The target is EthD, an ethyl tert-butyl ether degradation protein from Chloroflexota. The site considered here spans a helical stretch, the loops around it and neighbouring strands.

Target sequence: MAKMRILNIVGTDCPENEAKFDKWYNEVHIPLLFKYKGLKKVTRYRLMTASQGQGAKFLAIYEYDDKAAMDAFPNSPEFKAAIDEMNGTWKDNMFQIIWAANYQPIKTWER

Starting design, a helical minibinder of 84 residues: SSEEEELRRLFRDMIKYIREGDPRLEEVKRRIAEILLRNKELQKRAIDILFDVMAQDEEGGLEAIASIVAVTLVNILREVRKAQ

Predicted structure:
């Protein structure tokens, strides 16, 4: 059975340099964040379609086994290191966070 | 320094207004940018200071907004550097 995890979901856009953002996120940003042991899985998605009213162009879904792991992340050295790296890389163009939210699981159905 | 204490107060306000969805956030961001533009020492330390402020935050729910808070400061720093 799939493990049911707590999610932090972050929607982002980078219209000024989408290719740089996508490559950086995959190759640099997530690997740095993933050094945090409490982070168990990250899946990225690209927007296909949205109803009227905006969806973010990209989603990152961060999965944690429990609330304690999620709560500790903001003060972790891994999060700090990722933000320091971000500040060094993104001097001229910057991506935007469109929205972020945390979700706890209810139930899973699998075929 | 007195500017550092003001910056710390503004970071606490930024966290509060992000948490609450308060439109006063825009004025706080502008005041942060003004300090960082004129104080290069604080500009270099801004991320360290923000993380110190976040570590001292005693209200629950910081984890829900931490990425927004951190990225907001990175965006301010980018705009400040472009203005120099």
């Amino acid at each position: 059975m799939a493990k049911m995890r707590i999610l932090n979901i972050v929607g982002t856009d980078c219209p000024e340099n989408e290719a740089k953002f996508d490559k950086w996120y995959n190759e640099v940003h997530i690997p740095l964040l993933f050094k945090y042991k409490g982070l168990k899985k990250v899946t990225r998605y690209r927007l296909m379609t949205a109803s009227q009213g905006q969806g973010a162009k990209f989603l990152a879904i961060y999965e944690y086994d429990d609330k304690a792991a999620m709560d500790a992340f903001p003060n972790s050295p891994e999060f700090k290191a990722a933000i320091d790296e971000m500040n060094g890389t993104w001097k001229d163009n910057m991506f935007q966070i469109i929205w972020a939210a945390n979700y706890q699981p209810i139930k899973t159905w699998e075929r | 320094s007195s500017e550092e204490e003001e910056l710390r107060r503004l970071f606490r306000d930024m966290i509060k207004y992000i948490r609450e969805g308060d439109p006063r956030l825009e004025e706080v961001k502008r005041r942060i940018a003004e300090i960082l533009l004129r104080n290069k020492e604080l500009q270099k330390r801004a991320i360290d200071i923000l993380f110190d402020v976040m570590a001292q935050d005693e209200e629950g729910g910081l984890e829900a907004i931490a990425s927004i808070v951190a990225v907001t400061l990175v965006n301010i720093l980018r705009e400040v550097r472009k203005a120099q």

The binder meets this site with its third and fourth helices. All structures and binding outcomes here are computational estimates, and none has been measured. Each step makes one mutation in the binder and compares it with the best design so far; a mutation carries forward only where the text says so.

## Step 1: F51L

Can leucine replace a phenylalanine on binder helix 3? F51L is predicted to weaken binding. The phenylalanine lies against target F79, K80 and I83, whereas leucine no longer reaches I83, suggesting that it is too small to cover this patch.

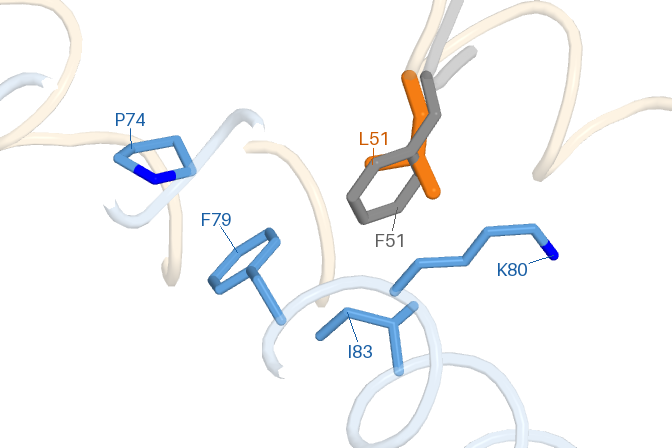
F51L beside target P74, F79, K80 and I83, with the old side chain in gray, the new one in orange and target residues in blue. Only one of the repeated predictions is pictured each time, with dashes for its possible hydrogen bonds; a bond that most other predictions lack is treated as absent in the text.

## Step 2: A70T

What does threonine do at position 70 on helix 4? With A70T, predicted binding is greatly reduced. Alanine sits against target F79 and I83, where a branched, polar side chain may not fit. The mutant cannot be placed reliably on the target, so its contacts are unknown.

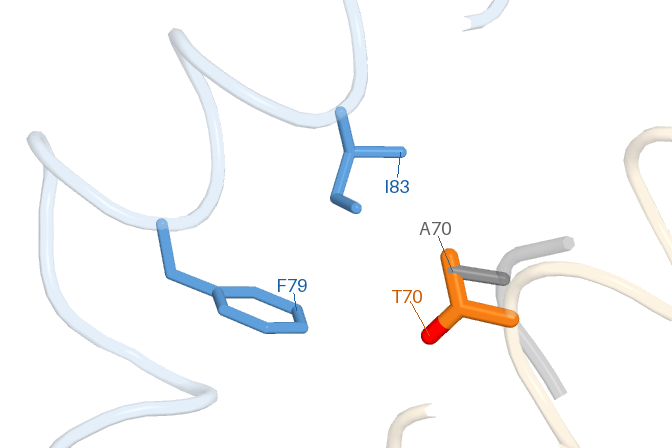
A70T with target F79 and I83.

## Step 3: A66R

How does arginine fare one helical turn earlier? A66R is predicted to impair binding severely. Alanine touches target P74 and F79, while arginine keeps only P74. A long, charged side chain seems poorly matched to these nonpolar rings.

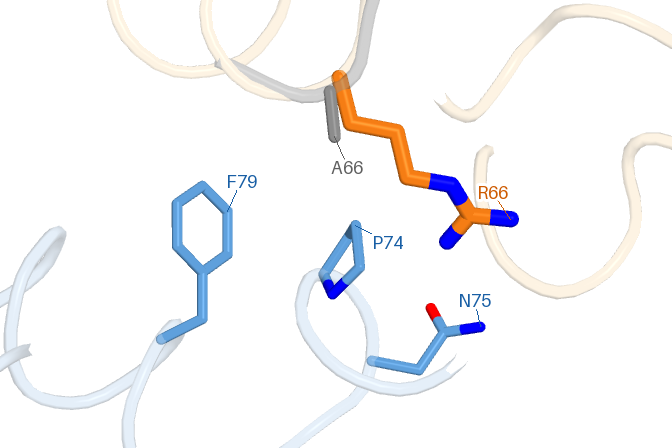
A66R with target P74, N75 and F79.

## Step 4: A66K

What about lysine at the same position? With A66K, the modelled interaction gets much weaker. Lysine retains target P74 and F79 and also reaches F73, but the cost of placing a charge among these rings probably outweighs the added contact.

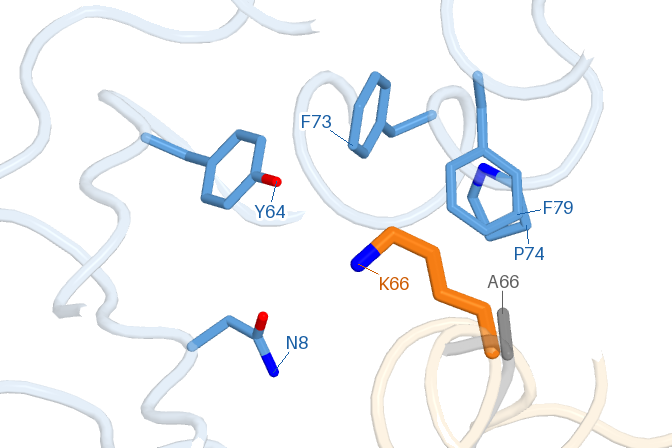
A66K among target N8, Y64, F73, P74 and F79.

## Step 5: I47A

What happens when an isoleucine on helix 3 shrinks to alanine? I47A is predicted to be highly damaging. Isoleucine rests on target I83 and N87, which a methyl group probably cannot reach. The mutant complex is too uncertain to confirm this.

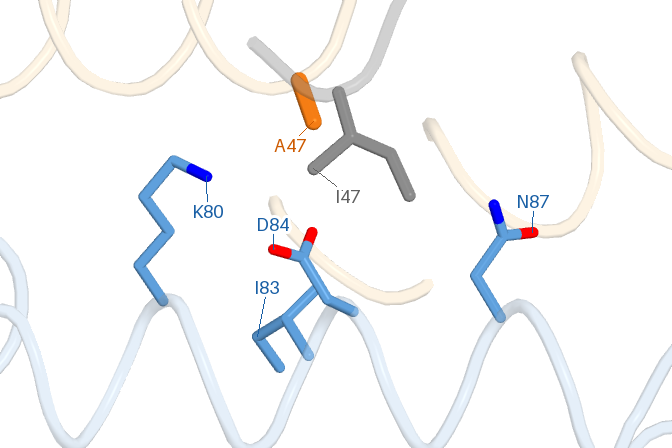
I47A with target K80, I83, D84 and N87.

## Step 6: V28A

Does trimming a valine on helix 2 matter? Predicted binding is essentially unchanged by V28A, which is not kept. Neither side chain makes consistent contact with the target, which fits the neutral result.

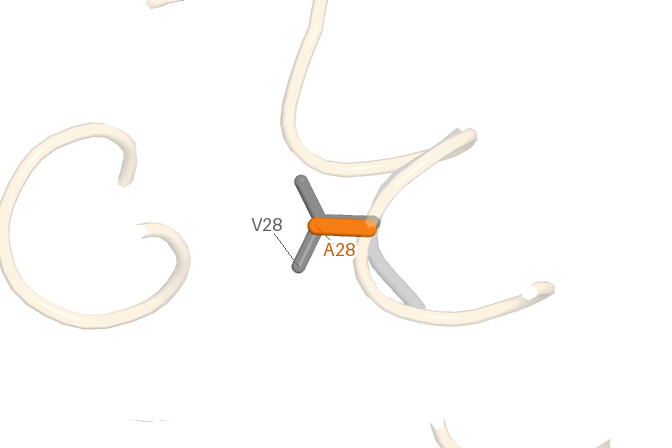
V28A, with no target residue near enough to be drawn.

## Step 7: I68H

Can histidine stand in for isoleucine on helix 4? I68H is predicted to weaken binding sharply. Isoleucine lies against I97 on a target strand, while histidine only grazes it. The more polar ring appears to give up useful hydrophobic packing.

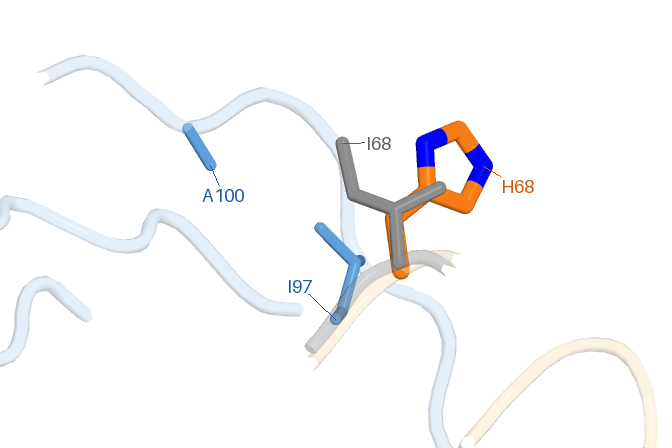
I68H with target I97 and A100.

## Step 8: R78L

What follows when an arginine late in helix 4 becomes leucine? The modelled interaction gets far weaker with R78L. Arginine runs along the target loop from K91 to M94 and hydrogen-bonds to the D92 backbone. Leucine touches target W90 and M94, but its side chain cannot donate that bond, a likely part of the loss.

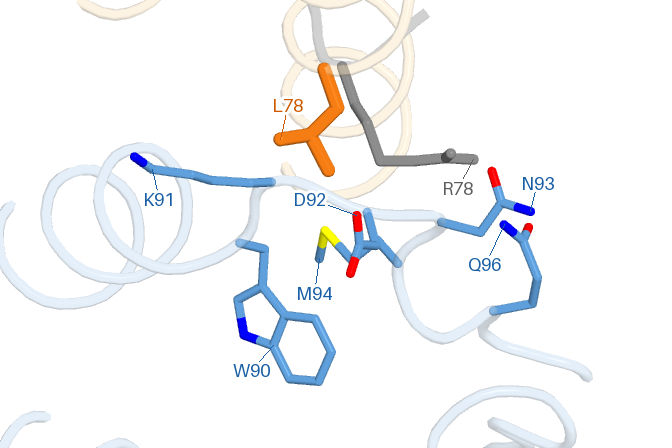
R78L beside target W90, K91, D92, N93, M94 and Q96.

## Step 9: N75Q

Does lengthening an amide on helix 4 make a difference? N75Q is predicted to improve binding and is carried forward. Both side chains touch target M94, but glutamine adds a hydrogen bond to the backbone of target F95, presumably through its extra reach. Binder R78 also gains a hydrogen bond to the backbone of target K91.

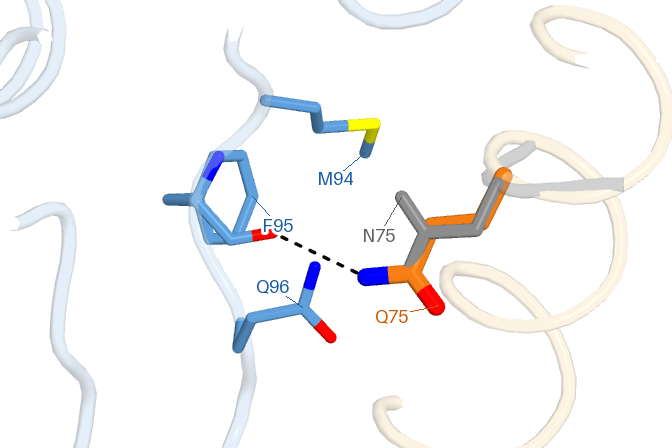
N75Q with target M94, F95 and Q96.

## Step 10: A66M

How does a long, uncharged side chain do at position 66? A66M reduces predicted binding relative to the N75Q design. Methionine adds target F73 to alanine's contacts with P74 and F79. Elsewhere, binder I68 loses a contact with target A100 and binder R78 loses its bond to target K91, so the bulk may displace helix 4.

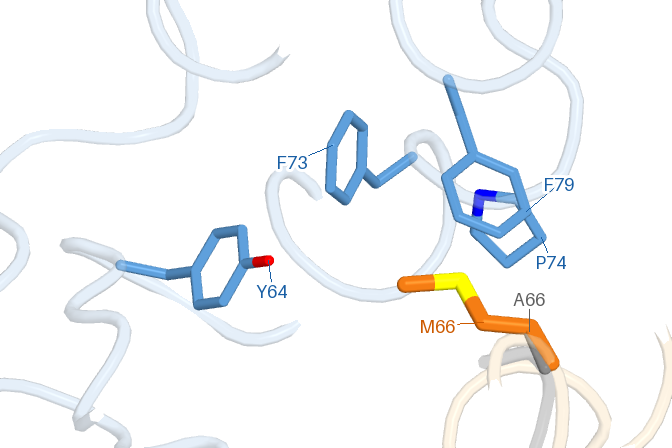
A66M among target Y64, F73, P74 and F79.

## Step 11: A66R with Q75

Does arginine behave differently now that N75Q is present? A66R is again predicted to be very damaging. This time it keeps both target P74 and F79, while binder R78 loses its bond to target K91. Size and charge therefore seem a better explanation than the loss of F79 alone.

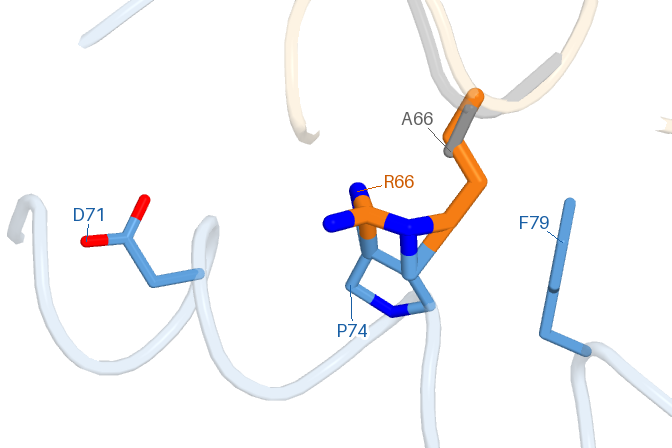
A66R with target D71, P74 and F79.

## Step 12: E63N

What if a glutamate early in helix 4 becomes a neutral amide? E63N is predicted to be tolerated, with no clear gain, and is not kept. In the best design so far, glutamate touches target M70, D71 and P74, forming a salt bridge with K67 but sitting near the like charge of D71. Asparagine retains M70 and P74, drops both charge interactions and hydrogen-bonds to the M70 backbone. These changes may cancel.

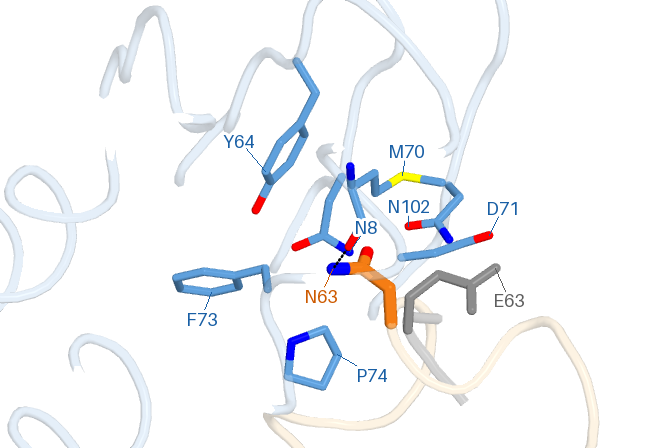
E63N among target N8, Y64, M70, D71, F73, P74 and N102.

## Step 13: I68F

Does a nonpolar ring suit position 68? I68F is predicted to impair binding. Isoleucine here touches target I97 and A100, while phenylalanine keeps only I97, and binder R78 loses its bond to target K91. Shape seems to matter as well as hydrophobicity.

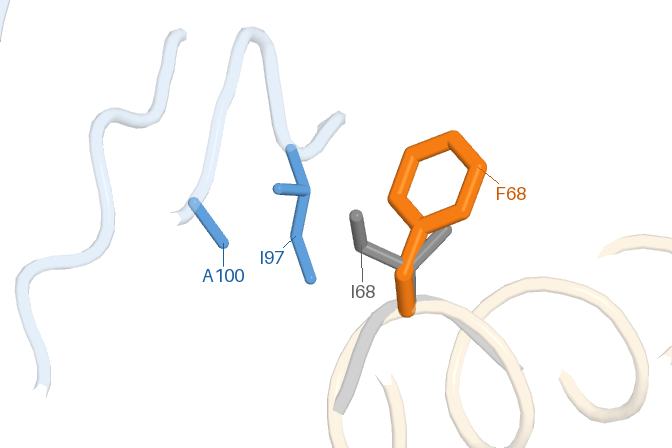
I68F with target I97 and A100.

## Step 14: Q75M

Can methionine, of similar length, take the place of the new glutamine? The modelled interaction gets weaker with Q75M. Contact with target M94 remains, but the hydrogen bond to the target F95 backbone disappears, as does the bond from binder R78 to target K91. Together with N75Q, this suggests that both reach and a polar tip matter.

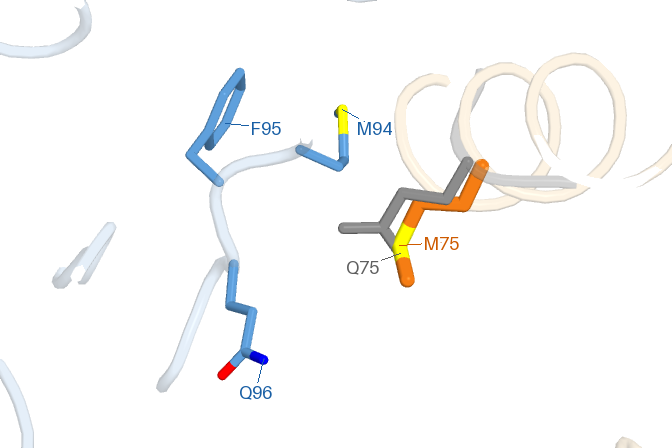
Q75M with target M94, F95 and Q96.

## Step 15: E63S

What does a small hydroxyl side chain do at position 63? E63S is predicted to strengthen binding and joins N75Q in the best design so far. Serine gives up the salt bridge with target K67, still touches M70 and P74, and hydrogen-bonds to D71 and N102. Since asparagine also removes the charge without a gain, these new bonds or the smaller size probably make the difference.

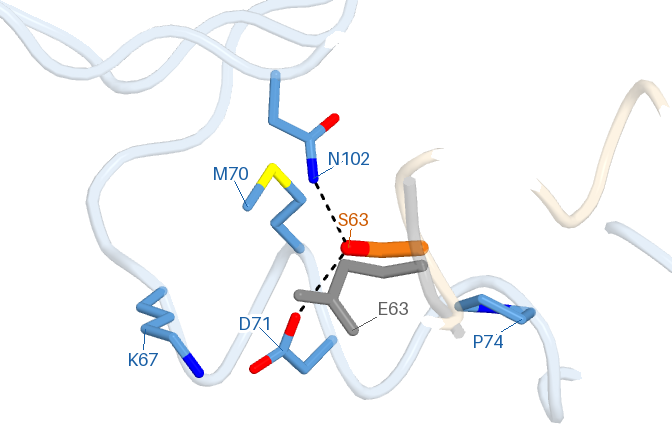
E63S among target K67, M70, D71, P74 and N102.

## Step 16: E3D

Does shortening an acidic side chain on helix 1 have an effect? E3D leaves predicted binding about the same and is not kept. Neither glutamate nor aspartate engages the target consistently from this position.

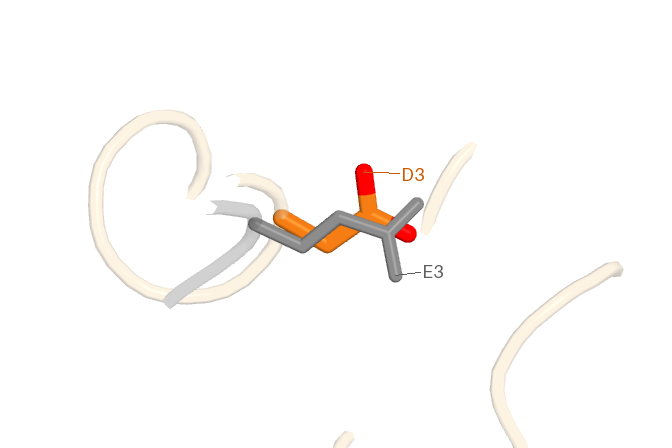
E3D, with no target residue close enough to be shown.

## Step 17: F51Y

What happens when the ring at position 51 gains a hydroxyl? Predicted binding is sharply reduced by F51Y. Tyrosine stays against target K80 but leaves F79 and I83, instead hydrogen-bonding to the backbone of N75 and S76. The new bonds apparently do not repay the lost hydrophobic packing. Binder R78 also loses its bond to target D92.

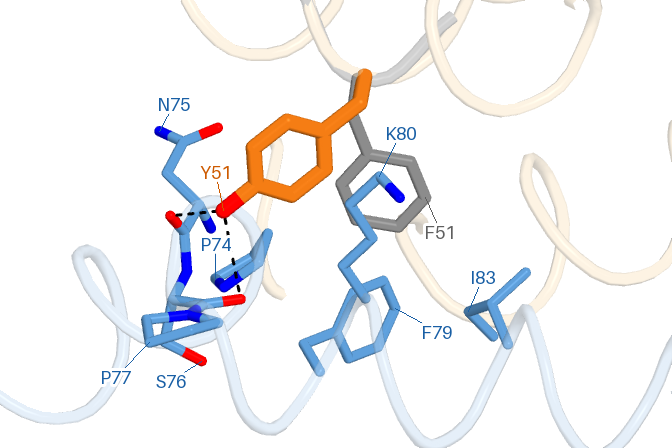
F51Y among target P74, N75, S76, P77, F79, K80 and I83.

## Step 18: A64F

How does a large ring fare at position 64 on helix 4? A64F is predicted to weaken binding. Alanine only brushes target N8, A100, A101 and N102. Phenylalanine settles against A101, but binder I68 loses target A100, so the ring may disturb its neighbour's fit.

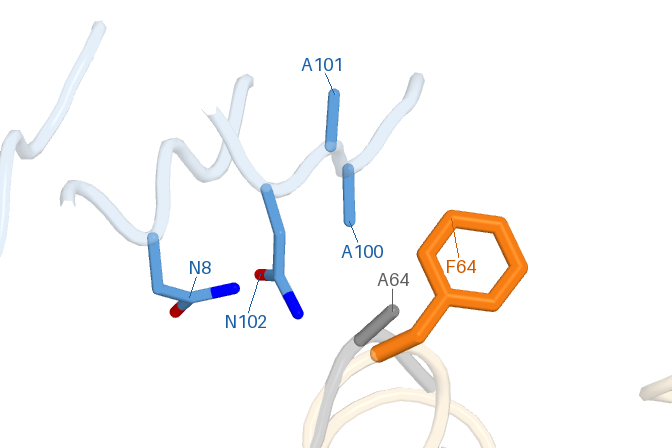
A64F with target N8, A100, A101 and N102.

## Step 19: R81H

Can histidine replace the arginine near the binder's C-terminus? R81H is predicted to be tolerated, with binding about level, and is not kept. Arginine hydrogen-bonds to target N87, whereas histidine has no lasting target contact, and binder R78 loses its bond to target D92. The contacts do not explain why these losses cost so little.

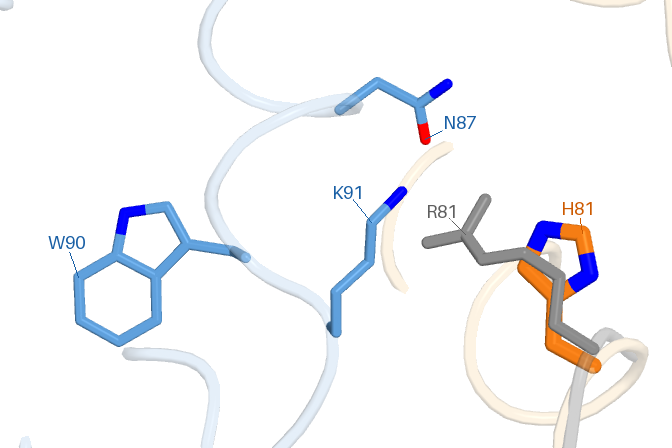
R81H with target N87, W90 and K91.

## What the target wants

The best design overall carries E63S/N75Q. Its predicted binding is greatly improved over the start, and its interface is modelled with confidence.

Final sequence: SSEEEELRRLFRDMIKYIREGDPRLEEVKRRIAEILLRNKELQKRAIDILFDVMAQDEEGGLSAIASIVAVTLVQILREVRKAQ

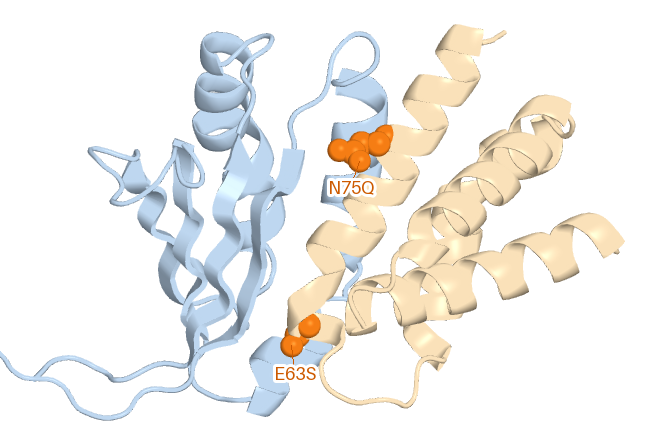
The whole final complex, with the target in pale blue, the binder in pale orange and the side chains changed by E63S/N75Q as orange spheres.

The predictions favor a closely fitted hydrophobic centre around target P74, F79 and I83. On the binder, this means isoleucine at 47, phenylalanine at 51 and small alanines at 66 and 70, with another isoleucine at 68 facing target I97 and A100. Binder V71 and V74 extend the nonpolar surface toward target M86, and binder D48 forms a salt bridge with target K80, though these positions are untested.

Around that centre, the predictions favor polar side chains of suitable length: serine at 63 for target D71 and N102, glutamine at 75 for the backbone of target F95, and arginine at 78 along the target loop around D92. Binder positions 3, 28 and 81 appear tolerant of the mutations tried.

The models argue against bulk or positive charge at binder position 66, threonine at 70, rings at 64 or 68, smaller side chains at 47 or 51, a ring hydroxyl at 51, and nonpolar replacements at 75 or 78. New contacts seem to help predicted binding only when the existing hydrophobic fit is preserved.